The target is an archaeal protein annotated as a MazF family transcriptional regulator. Its sequence is: MIFQRDIVLLTFPFSDLESSKVRPAIVLSNDKYNRRSEDFVAVPLTSNLKVRDYAIRITNNELESGKLIVDSKVKVDRIFSVSQRLVRMKIGRIKAEVHERITGMLFELLHVT

The binding site spans several strands and their neighboring loops. Against it we place a 63-residue minibinder: MEGLTIKELGLLLNKLEEEIDAAGGEEEYESLVDQYLEAYKLAVKKMEAQGQQEESKEYFEWE

This is the structural model for those sequences.
């Protein structure tokens, strides 16, 4: 069972066209959604710290629980939906304030102009 | 891989990511993914043990 703000490790099938087949991600979808869907909504993490647009740096200081092996960035503009079956491991959970920064940046991306 | 330090496991994880992306077949891919997951779990265990040990040392030294 996954919960909002969980950091999860995803593995995609070999036949998938994704260039990166192992990817940590942060669960954004709320717990009501997660209980009622086979899927969840997430944003990916990257260890490439040079990413700048719509990216938030996170370290172990941004975690409520668990551990990141390497400092990472959240690529907020790469939001996606995926099957909960692809979750191989729970790595940790981000602090609520970090989640709010992510959703704030997402709203900025999506704001009507 | 139990004898690797956290730093060495981080390097192994980076190498495995590259090998996973370049895998030429499903069996090779799944084997590499299993190695990645095992290395990741071990690194987390070592980090948790290191943090717990540091807390104990802090109390002991200042008492």

The binder's second helix lies across target L9, T11, I69, M89 and I91, a largely nonpolar surface flanked by the basic K67 and R88, and reaches the loop bearing F14 and K21. All structures and binding effects here are computed predictions, and experiments might show otherwise. Each variant is compared with the working design, the best one so far.

The variant L37R, in the second helix, is predicted to bind worse. Leucine rests against target L9 and R88, whereas the arginine variant cannot be placed reliably. A positive charge beside R88 is probably unwelcome, and leucine stays.

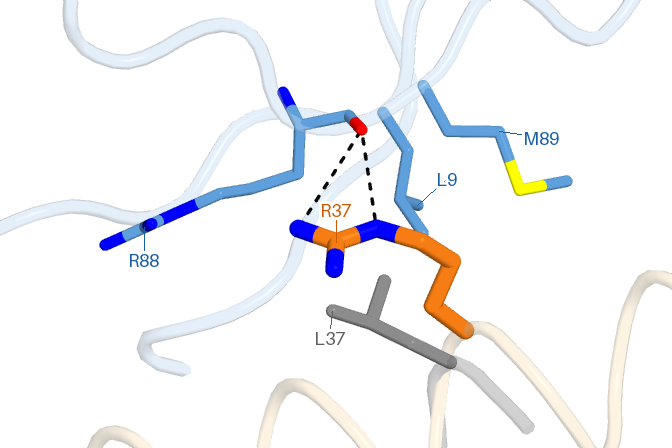
L37R is shown with target L9, R88 and M89, the old side chain in gray, the new in orange and target residues in blue. Throughout, dashed lines are the polar contacts of just the one model drawn; some don't hold up in repeat predictions, and the text doesn't count them.

Further along that helix, A43E gives a poorer predicted binder. Alanine sits against target I69, and with glutamate no dependable complex emerges. The likely difficulty is fitting a larger, charged group against a hydrocarbon side chain.

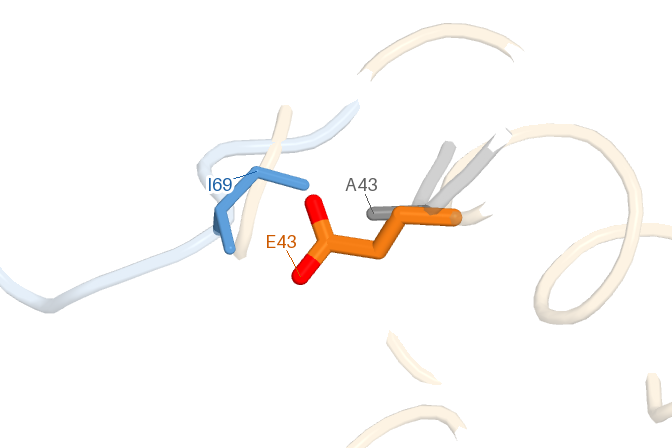
A43E is shown beside target I69, with the variant overlaid on the earlier pose.

The pair Y40W and K41L is inferior by the score. Binder Y40 covers target I69, M89 and I91, while binder K41 leans on M89. The variant's placement is uncertain. Tryptophan may be too bulky, but either mutation could be responsible, and neither is kept.

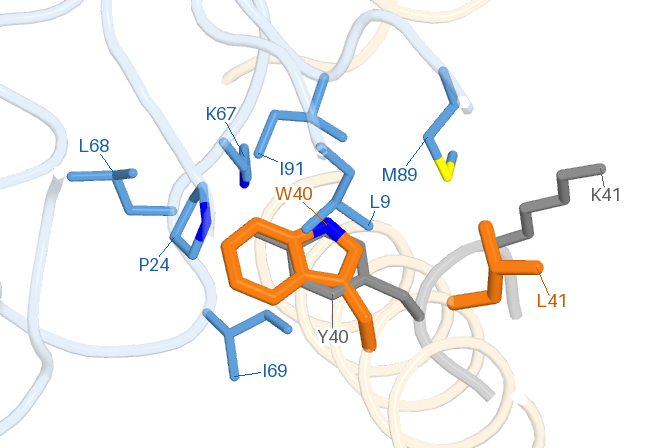
Y40W and K41L are shown among target residues including I69, M89 and I91.

Y29H, early in the second helix, is predicted to bind far better. Tyrosine contacts target P13, F14 and K21 and hydrogen-bonds to the backbone of F12 and K21; histidine only grazes K21. However, the binder shifts. Its L13 leaves target I69, its E17 hydrogen-bonds to target S20, and its I20 backbone bonds to target K21. The gain may come from this repositioning of the first helix. Y29H enters the working design.

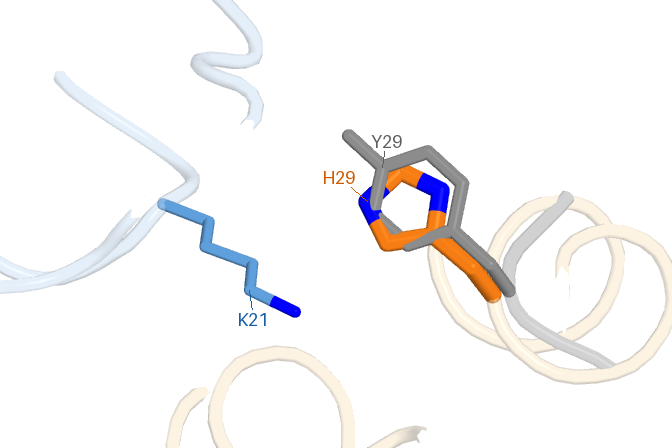
Y29H is shown near target K21, with the old binder overlaid on the new pose.

In the first helix, E17N is predicted to be helpful. Glutamate bonds to target S20, whereas the shorter, neutral asparagine lies against K21 and V22 and bonds to the V22 backbone, a role well suited to an amide. Binder E18 gains a salt bridge to target K21, and binder D21 a hydrogen bond to target S19. Binder I20 trades target K21 and V22 for a backbone bond to S20. The mutation is kept.

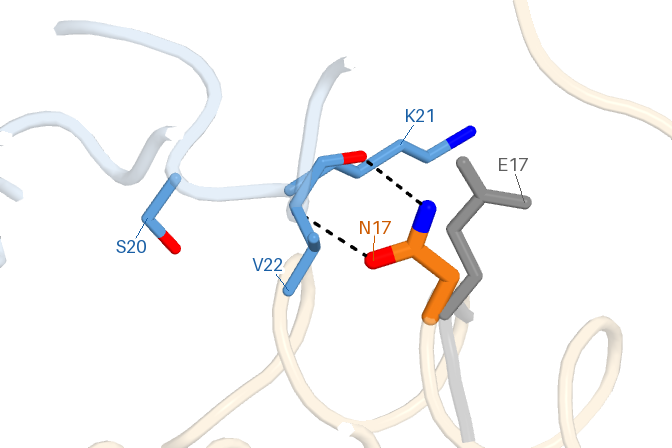
E17N is shown with target S20, K21 and V22.

Combining H29F with E54S, in the binder's C-terminal loop, gives a better predicted binder. Histidine by now touches target F14 and hydrogen-bonds to S20; phenylalanine forgoes that bonding but spreads over T11, P13, F14 and S20. Binder E54 has no stable partner, while serine meets target V70 and bonds to N60 and D71, and the adjacent binder E55 pairs backbones with D71. Either the nonpolar ring or the removal of an acid near D71 could explain the gain. Both mutations carry forward.

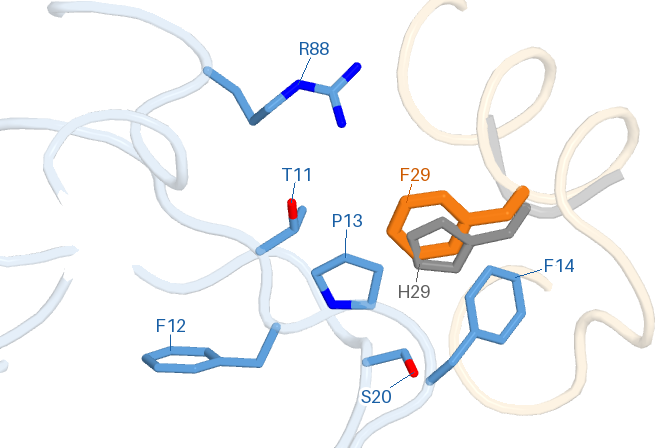
H29F is shown with target residues including T11, P13, F14 and S20.

At the C-terminus, E63D is predicted to be harmless, though no better. Glutamate skims target L45, T46 and K75, and aspartate bonds to T46 through its backbone. That bond brings no evident advantage, so E63 remains.

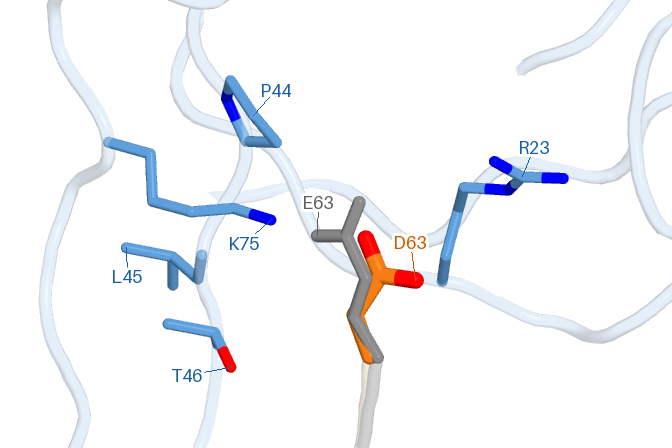
E63D is shown near target L45, T46 and K75.

The loop mutations S56V and F60Q together are predicted to bind far worse. Valine improves on serine's faint contacts by touching target I69 and pairing with its backbone. Glutamine, however, abandons phenylalanine's hold on target I69 and V70, and binder N17 loses target K21 and V22. These losses plausibly outweigh the gains, and the pair is dropped.

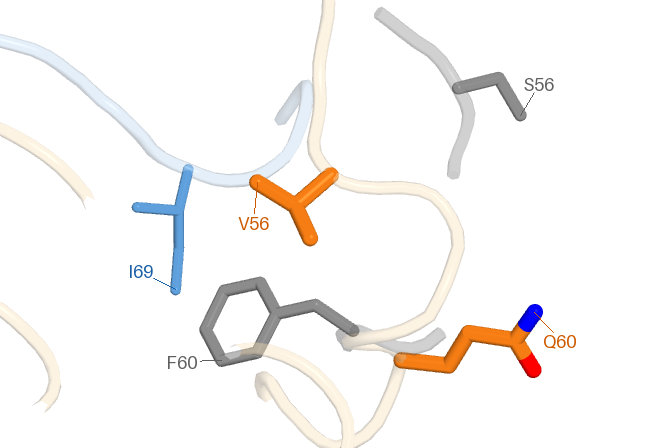
S56V and F60Q are shown with target I69, the old binder overlaid on the new pose.

I20E, in the first helix, is far inferior by the score. Isoleucine lies against target S20, and the glutamate variant has no trustworthy docked position. Pressing a charge against this loop may cost too much in lost hydration.

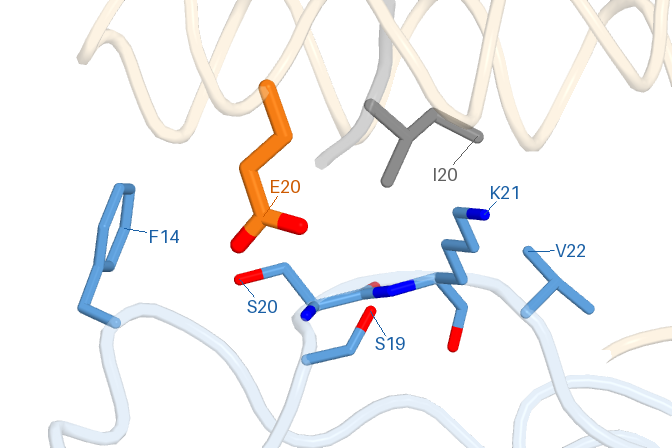
I20E is shown near target S19, S20, K21 and V22, overlaid on the earlier pose.

F60I is predicted to be harmful. Isoleucine still reaches target I69 and V70, but binder I20, F29 and A43 lose target S20, P13 and I69, respectively. New contacts, including a salt bridge from binder E63 to target R23, do not compensate. Position 60 seems to need the ring's size or shape as well as its nonpolar character.

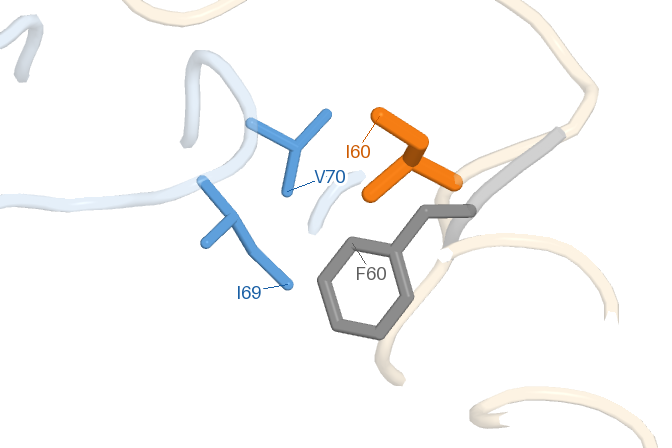
F60I is shown against target I69 and V70.

The variant carrying Y40M and S54Y is a poorer predicted binder. Methionine keeps target I69 and M89 and adds L9, but loses I91 and tyrosine's hydrogen bond to the K67 backbone. At binder position 54, tyrosine exchanges serine's bonds to target N60 and D71 for backbone pairing with I69. Lost polar contacts at either position could explain the result.

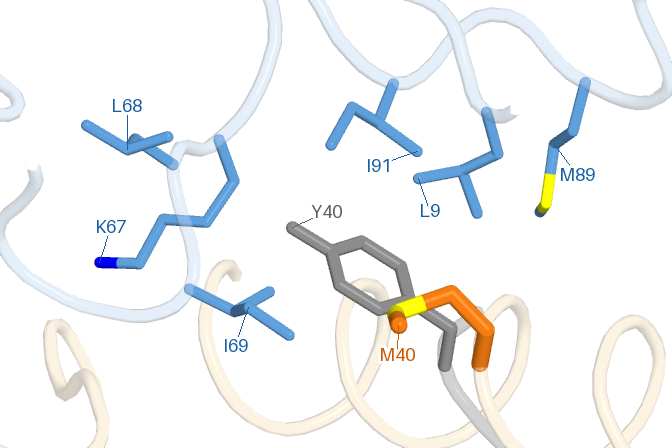
Y40M is shown with target residues including L9, K67, I69, M89 and I91.

G25I, between the helices, combined with W62N, near the C-terminus, is predicted to bind much worse. Glycine only brushes target F14, but tryptophan nestles among target P24, T46, S47, L68, V70 and I91 and hydrogen-bonds to S72. The variant cannot be positioned with confidence. Losing the large ring is the likelier cause, although replacing a flexible glycine could also strain the turn.

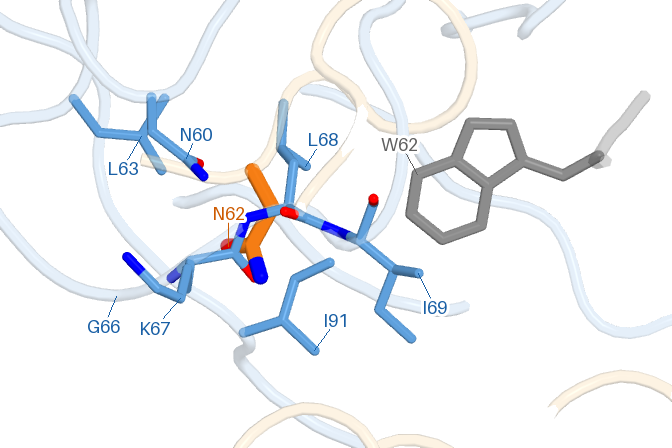
W62N is shown overlaid on the earlier pose, with target residues including L68, I69 and I91.

Pairing G10A in the first helix with E63D leaves predicted binding about the same. Neither glycine nor alanine engages the target steadily, and both terminal acids merely skirt target L45, T46 and K75. The working design is unchanged.

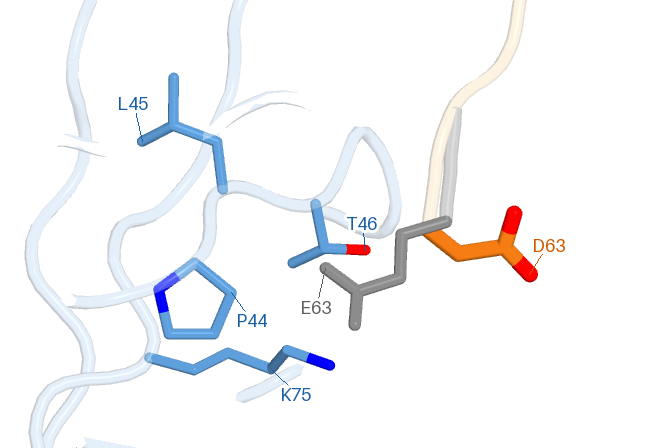
E63D is shown with target P44, L45, T46 and K75.

I20T with Y36I, one in each helix, gives a far poorer predicted binder. Binder I20 and Y36 contact target S20 and V22, respectively, and no reliable arrangement is found once they are replaced. Both mutations reduce bulk against the same target loop, which may loosen the fit, but their effects cannot be separated.

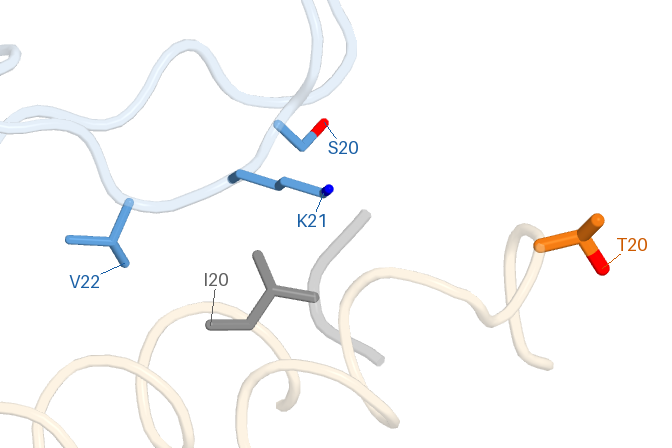
I20T is shown near target S20, K21 and V22, overlaid on the earlier pose.

In the C-terminal loop, E55V with E61H is superior by the score. Binder position 55 switches its backbone pairing from target D71 to I69, and valine adds nonpolar contact with I69. The backbone of binder Q53 also gains a bond to target N60, while position 61 stays at the fringe of target S47. The contacts point to valine, though it is not tested alone. Both mutations join the working design.

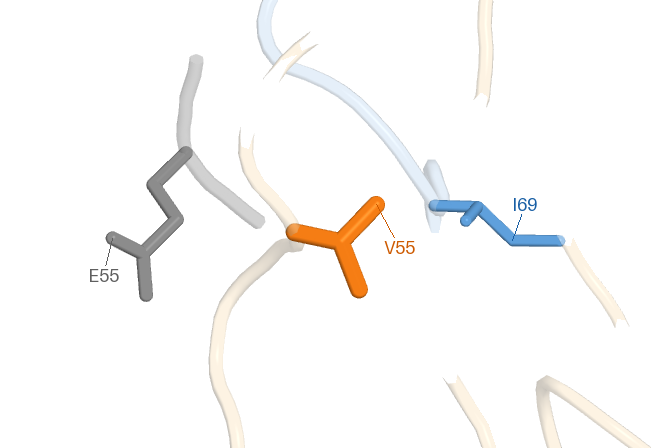
E55V is shown beside target I69, with the old binder overlaid on the new pose.

E26F, at the start of the second helix, is neutral by the score. Glutamate rests on target F14, whereas phenylalanine hardly reaches it. Two nearby aromatic rings do not necessarily stack, and E26 stays.

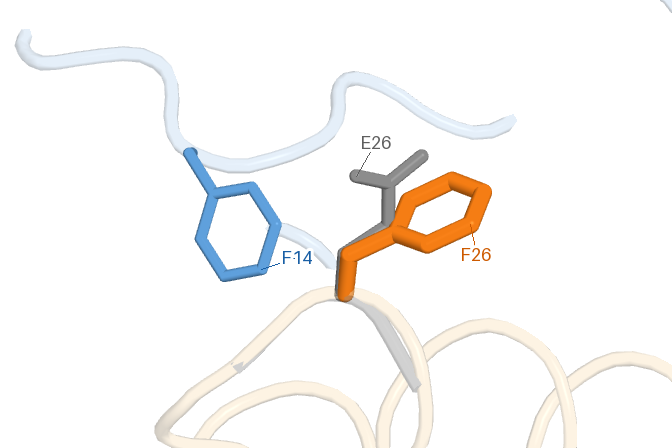
E26F is shown with target F14.

V44M, later in that helix, is predicted to bind about as well. Methionine keeps valine's contact with target K67 and extends to I91, but binder Q53 loses its bond to target N60. The changes may offset each other, and valine is retained.

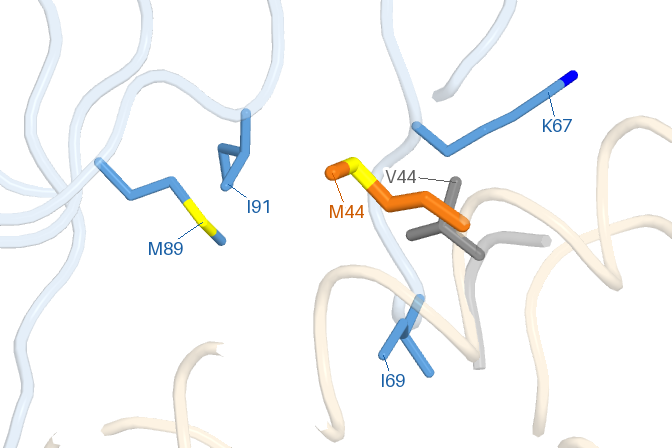
V44M is shown with target K67, I69, M89 and I91.

Y36F with the loop mutation Q52V makes a comparable predicted binder. Phenylalanine meets target V22 as tyrosine does, suggesting that the hydroxyl is dispensable. Position 52 goes from a glancing contact with target K67 to bonding it through the binder's backbone, while binder S54 loses target V70 and D71. The pair is not adopted.

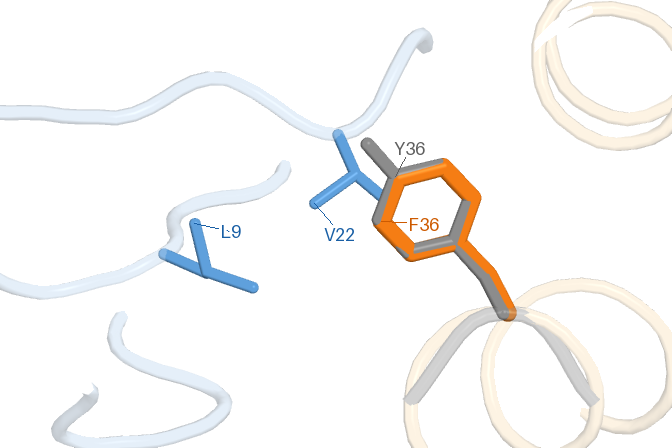
Y36F is shown with target L9 and V22.

The best design overall carries E17N, Y29F (by way of histidine), E54S, E55V and E61H. It has a confidently modelled interface and is predicted to bind far better than the start. Its sequence is: MEGLTIKELGLLLNKLNEEIDAAGGEEEFESLVDQYLEAYKLAVKKMEAQGQQSVSKEYFHWE

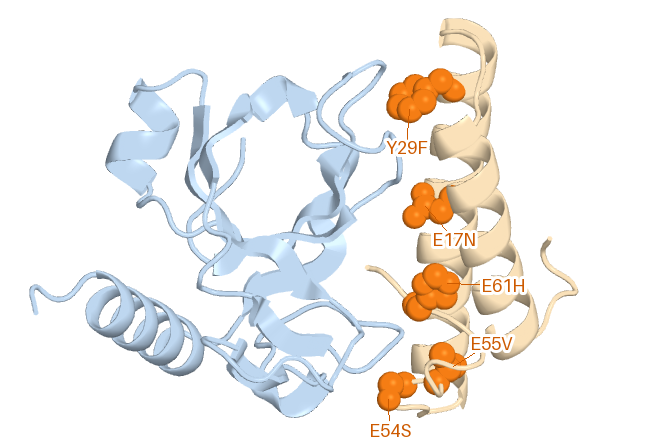
The whole final complex is shown with the target in pale blue, the binder in pale orange and side chains that differ from the start as orange spheres.

Against this target, the predictions favor a binder with three contact regions. The second helix supplies nonpolar surface: F29 against target P13 and F14, an aromatic ring at 36 against target V22, L37 against target R88 and M89, and Y40 and a small A43 against target I69. Binder E30 and D34 complement the charge of target R88. The first helix holds the target's S19 to V22 loop with an amide at 17, acids at 18 and 21, and a nonpolar I20. The C-terminal loop offers a small polar S54 to target D71, V55 and F60 to the target's I69 and V70 patch, and W62 to the surface around target P24, L68 and I91.

The predictions disfavor arginine at binder position 37, glutamate at 20 or 43, and loss of the ring at 60. Replacing binder Y40 or W62 also looks costly, although that evidence comes only from paired mutations. The substitutions tried at binder positions 10, 26, 44, 52 and 63 make little predicted difference.